An aspartate in a loop of the target, an enamine/imine deaminase from Alphaproteobacteria, is the most distinctive residue of this site: hydrophobic, polar and charged side chains of an 80-residue helical minibinder all gather around it. The structures and binding changes described here are computational predictions, not experimental observations.

Target sequence: MNIPLSKKRRVGSTLYLSGELGFDADRKIPEGIKAQTENCIANIKATLATEGMDLSNVVSATCYLTDPEDFAAFNEVYAAAFQEPYPVRTTVGSALMIDAKVEITVIAEA

Starting binder: SDEEDEEYEDLLFYALLSNLRRVPEMRGDYDRVKELYYRYREEGLSRREVVRVLEEVLERARGHRRIEASARALIEMLRI

Co-folded model of the target and the binder:
């Protein structure tokens, strides 16, 4: 049984990802924003790899933070993971439906 | 698949936790459900035991519609 969403959808050369959360390998979400962001990006990388892509294929990132004061720490981790040319990006403060500090959804292009 | 079902269970647990976090008078239940999740994944706690605790949380959550909805959804998933 699954919730009504796809983890990924490929349409031609474009790959759309559902929002990723900071689950670690033990299926837990750690307490801190940096660890959660690292896990989000690792989970995105894993999904991209199933389609033969990596972070350099990401063209768009939408980032949701529950606490705007976490932006600097979030951005430090994000900046370390991506390289030029960077994805277009939106970062907003918002409550999440899951008990987490950050959620990231990306669109990638082969 | 069994992996997809487990991922859905994880999401339902964290959705319930999100709703519990927003209600200060239920902080004890938040802590209890978080500990329950860790025991379920790490110690092999049975689904029946998990459901029993969640039903107690559901009873204490009377009038908290979001908590009731998320707790019921998780209980139903675990009974499958």

That aspartate is Asp99. The binder's first helix lies against it and the target's Ile98 and Phe23, while the second helix runs past the target's Arg27, Lys28 and Glu31. Each step makes one edit to the baseline, the best binder so far.

## Step 1: position 29

Tyrosine in place of Asp29 is predicted to reduce affinity sharply. This aspartate, on the binder's second helix, has no steady contact with the target, and the variant cannot be placed with confidence. The contacts do not explain the loss, and the aspartate stays.

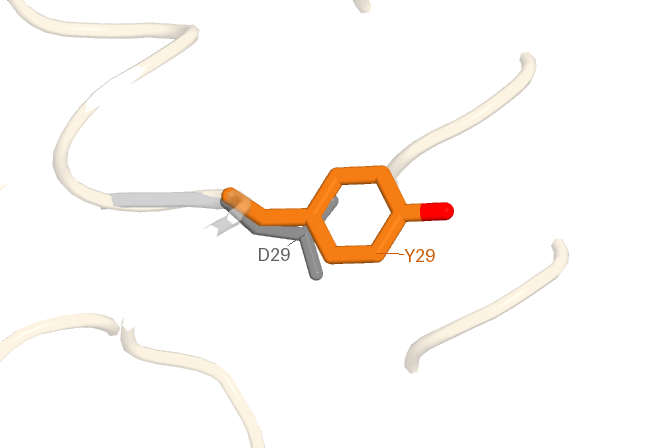
Tyrosine (orange) in place of Asp29 (gray), laid onto the earlier pose, with no target residue (blue in other close-ups) near enough to draw. Throughout, dashed lines are the polar contacts of just the one model drawn; a bond that most other predictions lack is treated as absent in the text.

## Step 2: position 14

The variant with arginine in place of Tyr14 performs far worse than the baseline in the prediction. From the first helix, the tyrosine lies against the target's Phe23, Ile29, Ile98 and Asp99 and hydrogen-bonds to the backbone of Ile29. Arginine yields no reliable binding mode, probably because a flexible, charged chain replaces a ring in largely hydrophobic surroundings.

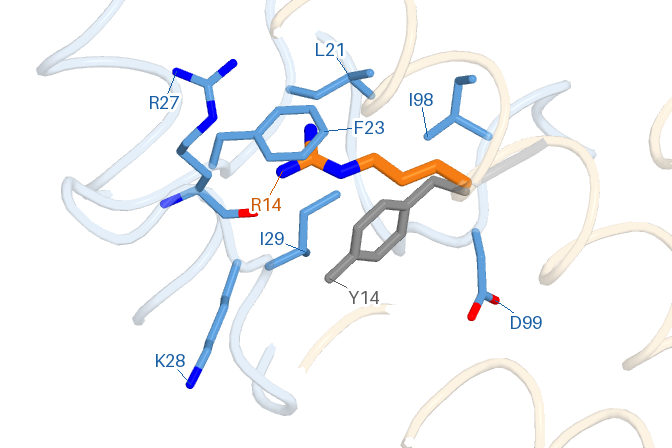
Arginine in place of Tyr14, laid onto the earlier pose among the target's Phe23, Ile29, Ile98 and Asp99.

## Step 3: position 18

With alanine in place of Ser18, computed affinity improves on the baseline. Both residues sit on the first helix against the target's Ile98 and Asp99, so the partners are unchanged. A plausible reading is that a methyl group fits here without the cost of burying a hydroxyl. Ala18 is carried forward.

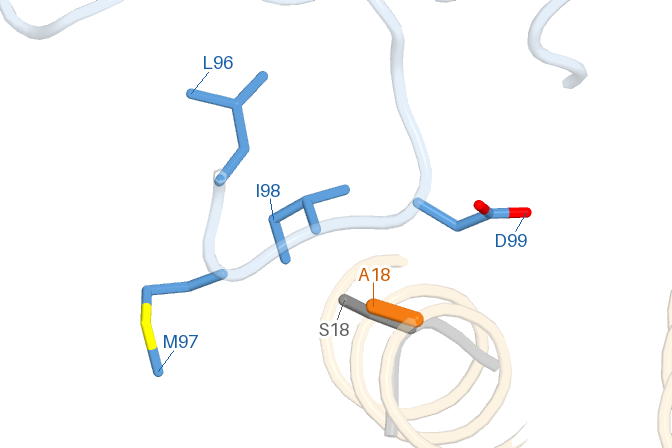
Alanine in place of Ser18, beside the target's Leu96, Met97, Ile98 and Asp99.

## Step 4: position 41

Tyrosine in place of Arg41 greatly reduces predicted affinity. The arginine, on the second helix, rests against the target's Arg27 despite their like charges. Tyrosine removes that repulsion and touches both Asp26 and Arg27 of the target, so the contacts offer no clear reason for the drop. The baseline keeps its arginine.

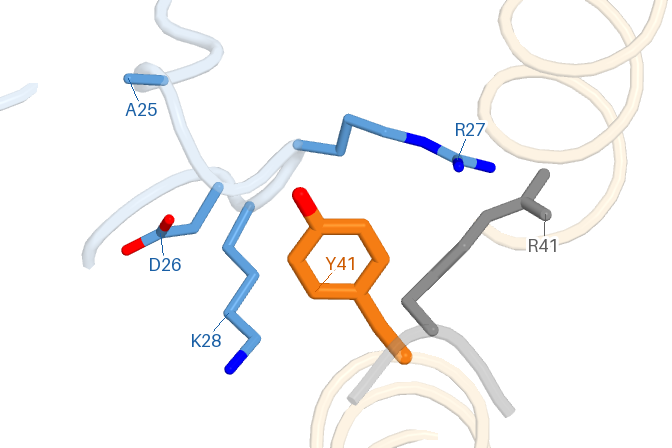
Tyrosine in place of Arg41, with the target's Asp26, Arg27 and Lys28.

## Step 5: position 22

The variant with leucine in place of Arg22 is expected to perform on par with the baseline. Arginine reaches from the first helix to hydrogen-bond with the backbone of the target's Leu96, whereas leucine finds no lasting partner. That bond apparently adds little, and the edit is not kept.

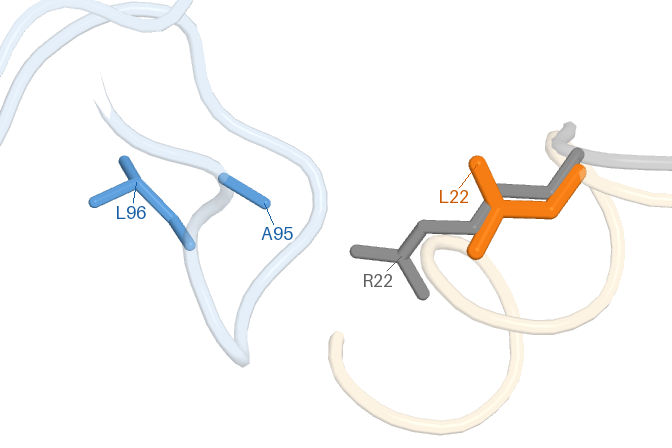
Leucine in place of Arg22, near the target's Ala95 and Leu96.

## Step 6: position 14

With methionine in place of Tyr14, modelled affinity falls far below the baseline. No dependable arrangement of the complex emerges. Methionine is hydrophobic, but it has neither a flat ring to lay against the target's Phe23 nor a hydroxyl to offer the Ile29 backbone, which suggests that greasiness alone is insufficient here.

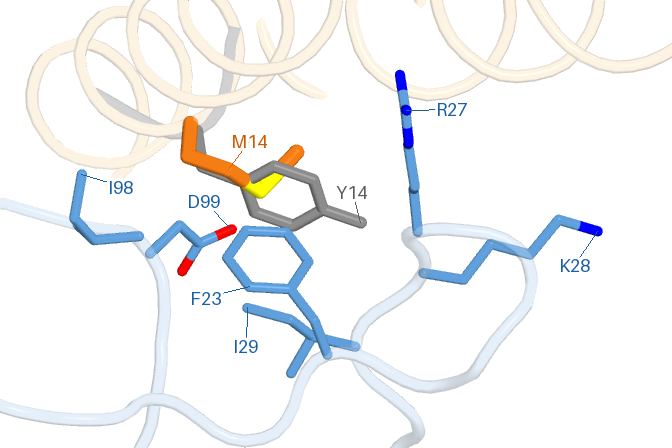
Methionine in place of Tyr14, among the target's Phe23, Ile29, Ile98 and Asp99.

## Step 7: position 7

Aspartate in place of Glu7 is essentially neutral for predicted affinity. The glutamate, early in the first helix, only grazes the target's Lys7 and Arg27. Aspartate forms a salt bridge with that arginine, but the pairing may do little more than repay the cost of displacing water. Glutamate remains.

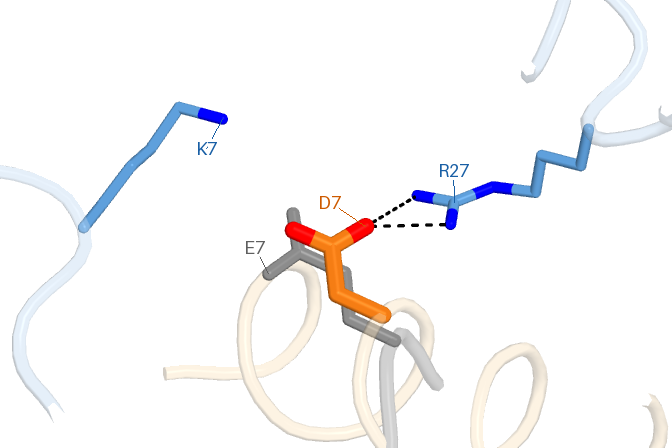
Aspartate in place of the binder's Glu7, with the target's Lys7 and Arg27.

## Step 8: position 10

The variant with alanine in place of Asp10 is predicted to perform far better than the baseline. This first-helix position gives up a salt bridge with the target's Arg27 while staying against both Arg27 and Phe23. Elsewhere, the binder's Tyr14 gains contact with the target's Lys28, and its Arg41 gains a hydrogen bond to the backbone of the target's Asp26.

A methyl group is probably a better neighbour for the phenyl ring than a carboxylate, and may let the binder settle closer to the loop. Ala10 joins Ala18 in the baseline.

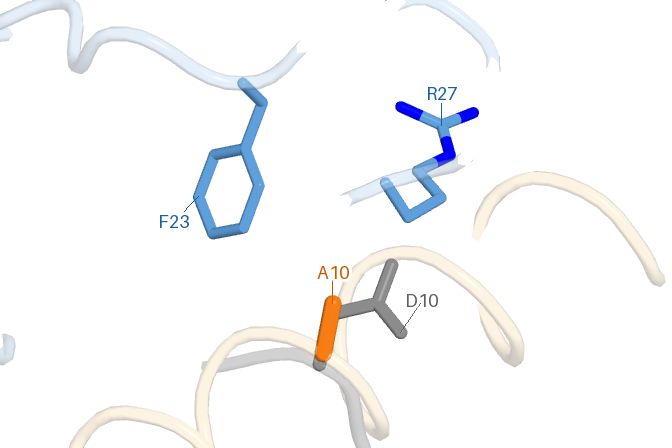
Alanine in place of Asp10, beside the target's Phe23 and Arg27.

## Step 9: position 14

With valine in place of Tyr14, computed affinity declines steeply. The tyrosine now spans from the target's Phe23, Lys28 and Ile29 to Ile98 and Asp99, and without it the binder's placement is uncertain. Valine is presumably too short to bridge these loops, and its branching is also unfavorable in a helix.

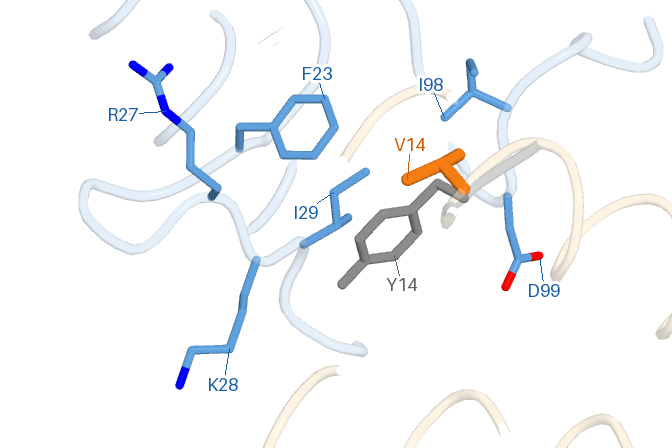
Valine in place of Tyr14, superposed on the earlier pose with the target's Phe23, Lys28, Ile29, Ile98 and Asp99.

## Step 10: position 17

Lysine in place of Leu17 is expected to weaken binding severely. The leucine, on the first helix, leans against the target's Asp99. A positive charge might seem a natural partner for that aspartate, yet the variant gives no convincing complex. Leucine's shape and nonpolar surface seem to matter more than a possible ion pair.

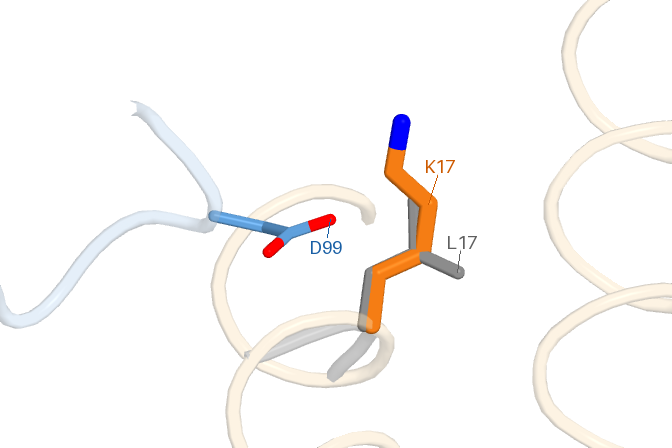
Lysine in place of Leu17, laid onto the earlier pose beside the target's Asp99.

## Step 11: position 15

The variant with tryptophan in place of Ala15 performs about as well as the baseline in the prediction. Despite its bulk, tryptophan only brushes the target's Met97 and Ile98, just as alanine does, so this first-helix position probably lies at the rim. The binder's Arg41 picks up packing against the target's Asp26, without evident benefit. Alanine stays.

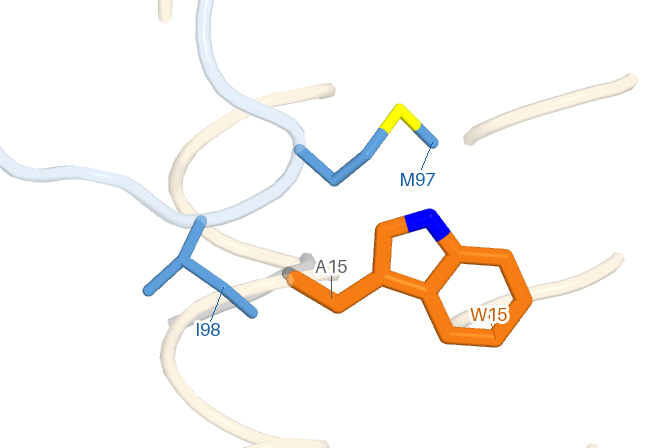
Tryptophan in place of Ala15, near the target's Met97 and Ile98.

## Step 12: position 18

With isoleucine in place of Ala18, predicted affinity drops far below the baseline. Isoleucine still touches the target's Asp99 but loses Ile98, and the binder's Leu11 loses its contact with Ile98 too. When a larger residue reduces packing in this way, the likely cause is crowding that pushes the helix off the surface.

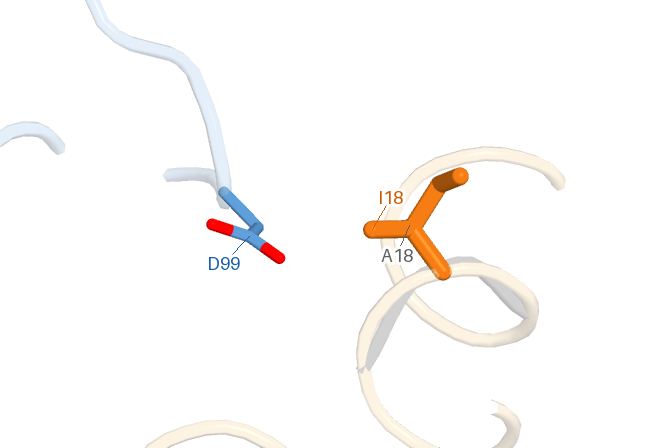
Isoleucine in place of Ala18, beside the target's Asp99, with the old binder laid onto the new pose.

## Step 13: position 17

Tyrosine in place of Leu17 strongly reduces modelled affinity. Where leucine rests on the target's Asp99, the tyrosine variant has no trustworthy position from which to read contacts. Taken with the lysine result, this suggests that the spot suits a compact aliphatic side chain better than a longer one with a polar tip.

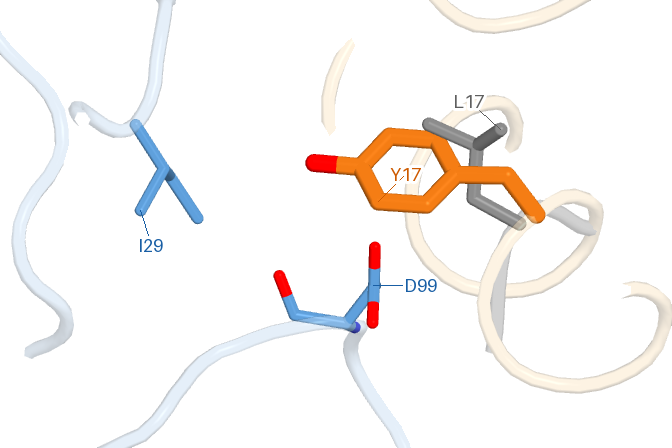
Tyrosine in place of Leu17, superposed on the earlier pose with the target's Ile29 and Asp99.

## Step 14: position 37

The variant with glutamine in place of Tyr37 is computed to perform far worse than the baseline. From the second helix, tyrosine lies against the target's Arg27 and hydrogen-bonds to its backbone; glutamine sustains neither interaction. The binder's Ala10 also parts from the target's Phe23, and its Tyr14 and Tyr38 from the target's Lys28. Tyr37 thus appears to help seat this loop against both helices.

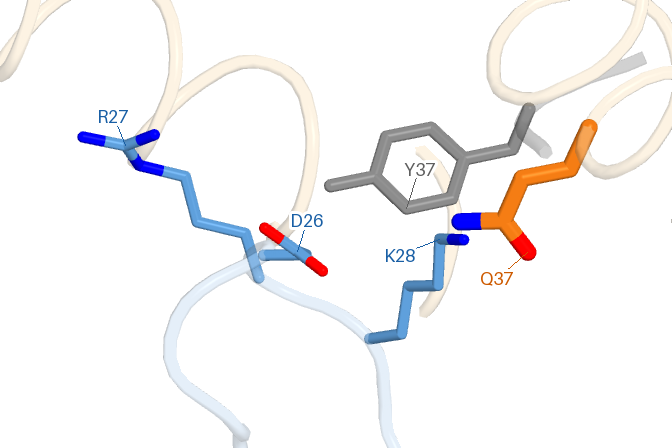
Glutamine in place of Tyr37, with the target's Asp26, Arg27 and Lys28.

## Step 15: position 34

With asparagine in place of Lys34, predicted affinity declines from the baseline. The lysine, on the second helix, forms a salt bridge with the target's Glu31, while the shorter, neutral asparagine holds no steady contact. The binder's Tyr38 also comes away from the target's Lys28, so the ion pair may help steady this part of the helix.

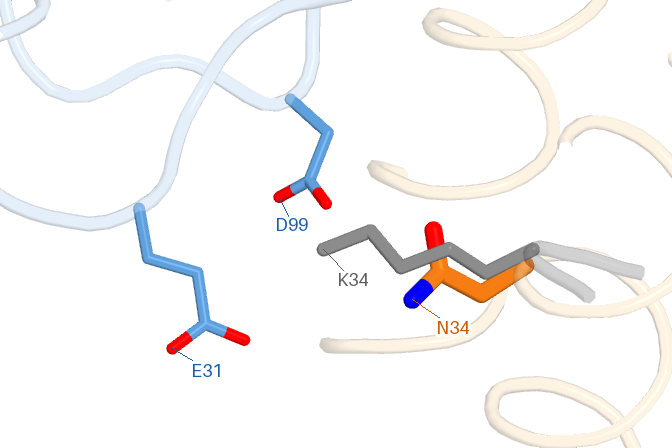
Asparagine in place of Lys34, with the target's Glu31 and Asp99.

## Step 16: position 14

Tryptophan in place of Tyr14 is predicted to cost a great deal of affinity. It retains packing with the target's Phe23, Lys28, Ile29 and Asp99, along with the main-chain hydrogen bond to Asp99. Missing are the contact with Ile98 and the hydrogen bond to the Ile29 backbone. The site seems to need tyrosine's particular combination of ring size and hydroxyl.

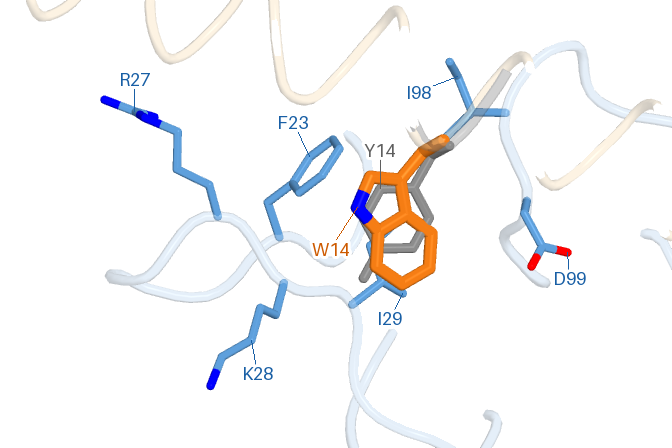
Tryptophan in place of Tyr14, among the target's Phe23, Lys28, Ile29, Ile98 and Asp99.

## Step 17: position 42

The variant with aspartate in place of Glu42 is expected to outperform the baseline. The glutamate, on the second helix, lies along the target's Lys28 and forms a salt bridge with it, but also approaches the target's negatively charged Asp26. Aspartate keeps the bridge while shedding both the packing and the like-charge encounter. Relief of that repulsion plausibly explains the gain, and Asp42 is carried forward.

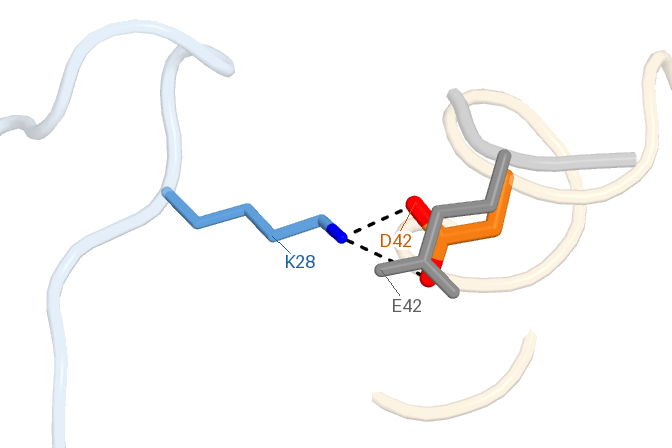
Aspartate in place of Glu42, beside the target's Lys28.

## Step 18: position 77

With phenylalanine in place of Met77, computed affinity shows no real departure from the baseline. The methionine, on the fourth helix, touches the target's Met1, whereas phenylalanine makes no persistent contact. This interaction with the tip of the target chain appears dispensable, and the edit is not adopted.

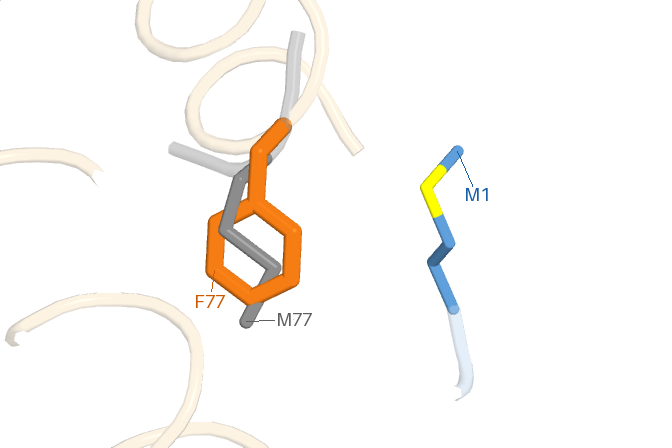
Phenylalanine in place of Met77, near the target's Met1.

## Step 19: position 18

Valine in place of Ala18 sharply lowers predicted affinity. Alanine tucks against the target's Ile98 and Asp99, but the valine variant cannot be positioned reliably. As with isoleucine, a side chain that branches close to the backbone probably has too little room. The baseline is unchanged.

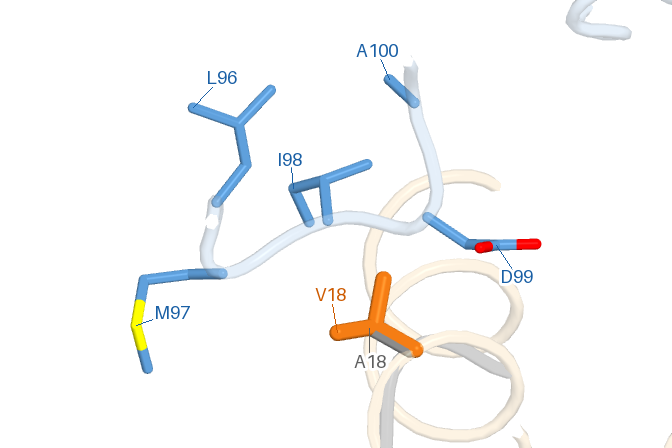
Valine in place of Ala18, laid onto the earlier pose with the target's Leu96, Met97, Ile98 and Asp99.

## The resulting design

The best design of the series: SDEEDEEYEALLFYALLANLRRVPEMRGDYDRVKELYYRYRDEGLSRREVVRVLEEVLERARGHRRIEASARALIEMLRI

It carries alanine in place of Asp10, alanine in place of Ser18 and aspartate in place of Glu42. It is predicted to bind far better than the starting design, and its interface is modelled with confidence.

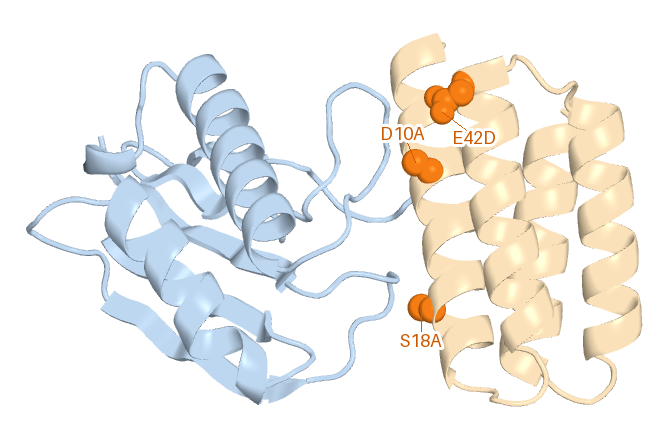
The whole final complex, with the target pale blue, the binder pale orange and the changed side chains, Ala10, Ala18 and Asp42, as orange spheres.

## What this target wants

The predictions favor a first helix centred on Tyr14, which bridges the target's Phe23 and Ile98 and hydrogen-bonds to the Ile29 backbone. Arginine, methionine, valine and tryptophan all fall far short there. Around it, they favor alanine at binder positions 10 and 18 and leucine at 17. The things to avoid are aspartate at 10, even with its salt bridge, branched side chains at 18, and lysine or tyrosine at 17.

On the second helix, they favor Tyr37 and Arg41 against the target's Arg27 and the neighbouring backbone, Lys34 paired with the target's Glu31, and a short acid at 42 that reaches the target's Lys28 while staying clear of Asp26. Tyrosine is disfavored at binder position 29, for reasons the interface does not reveal.

Binder positions 7, 15, 22 and 77 each tolerate the one alternative tried. Overall, the predictions reward a close nonpolar fit around the central tyrosine and hydrogen bonds to the backbone of the target's Asp26 to Ile29 stretch, with salt bridges helping only where their surroundings suit a charge.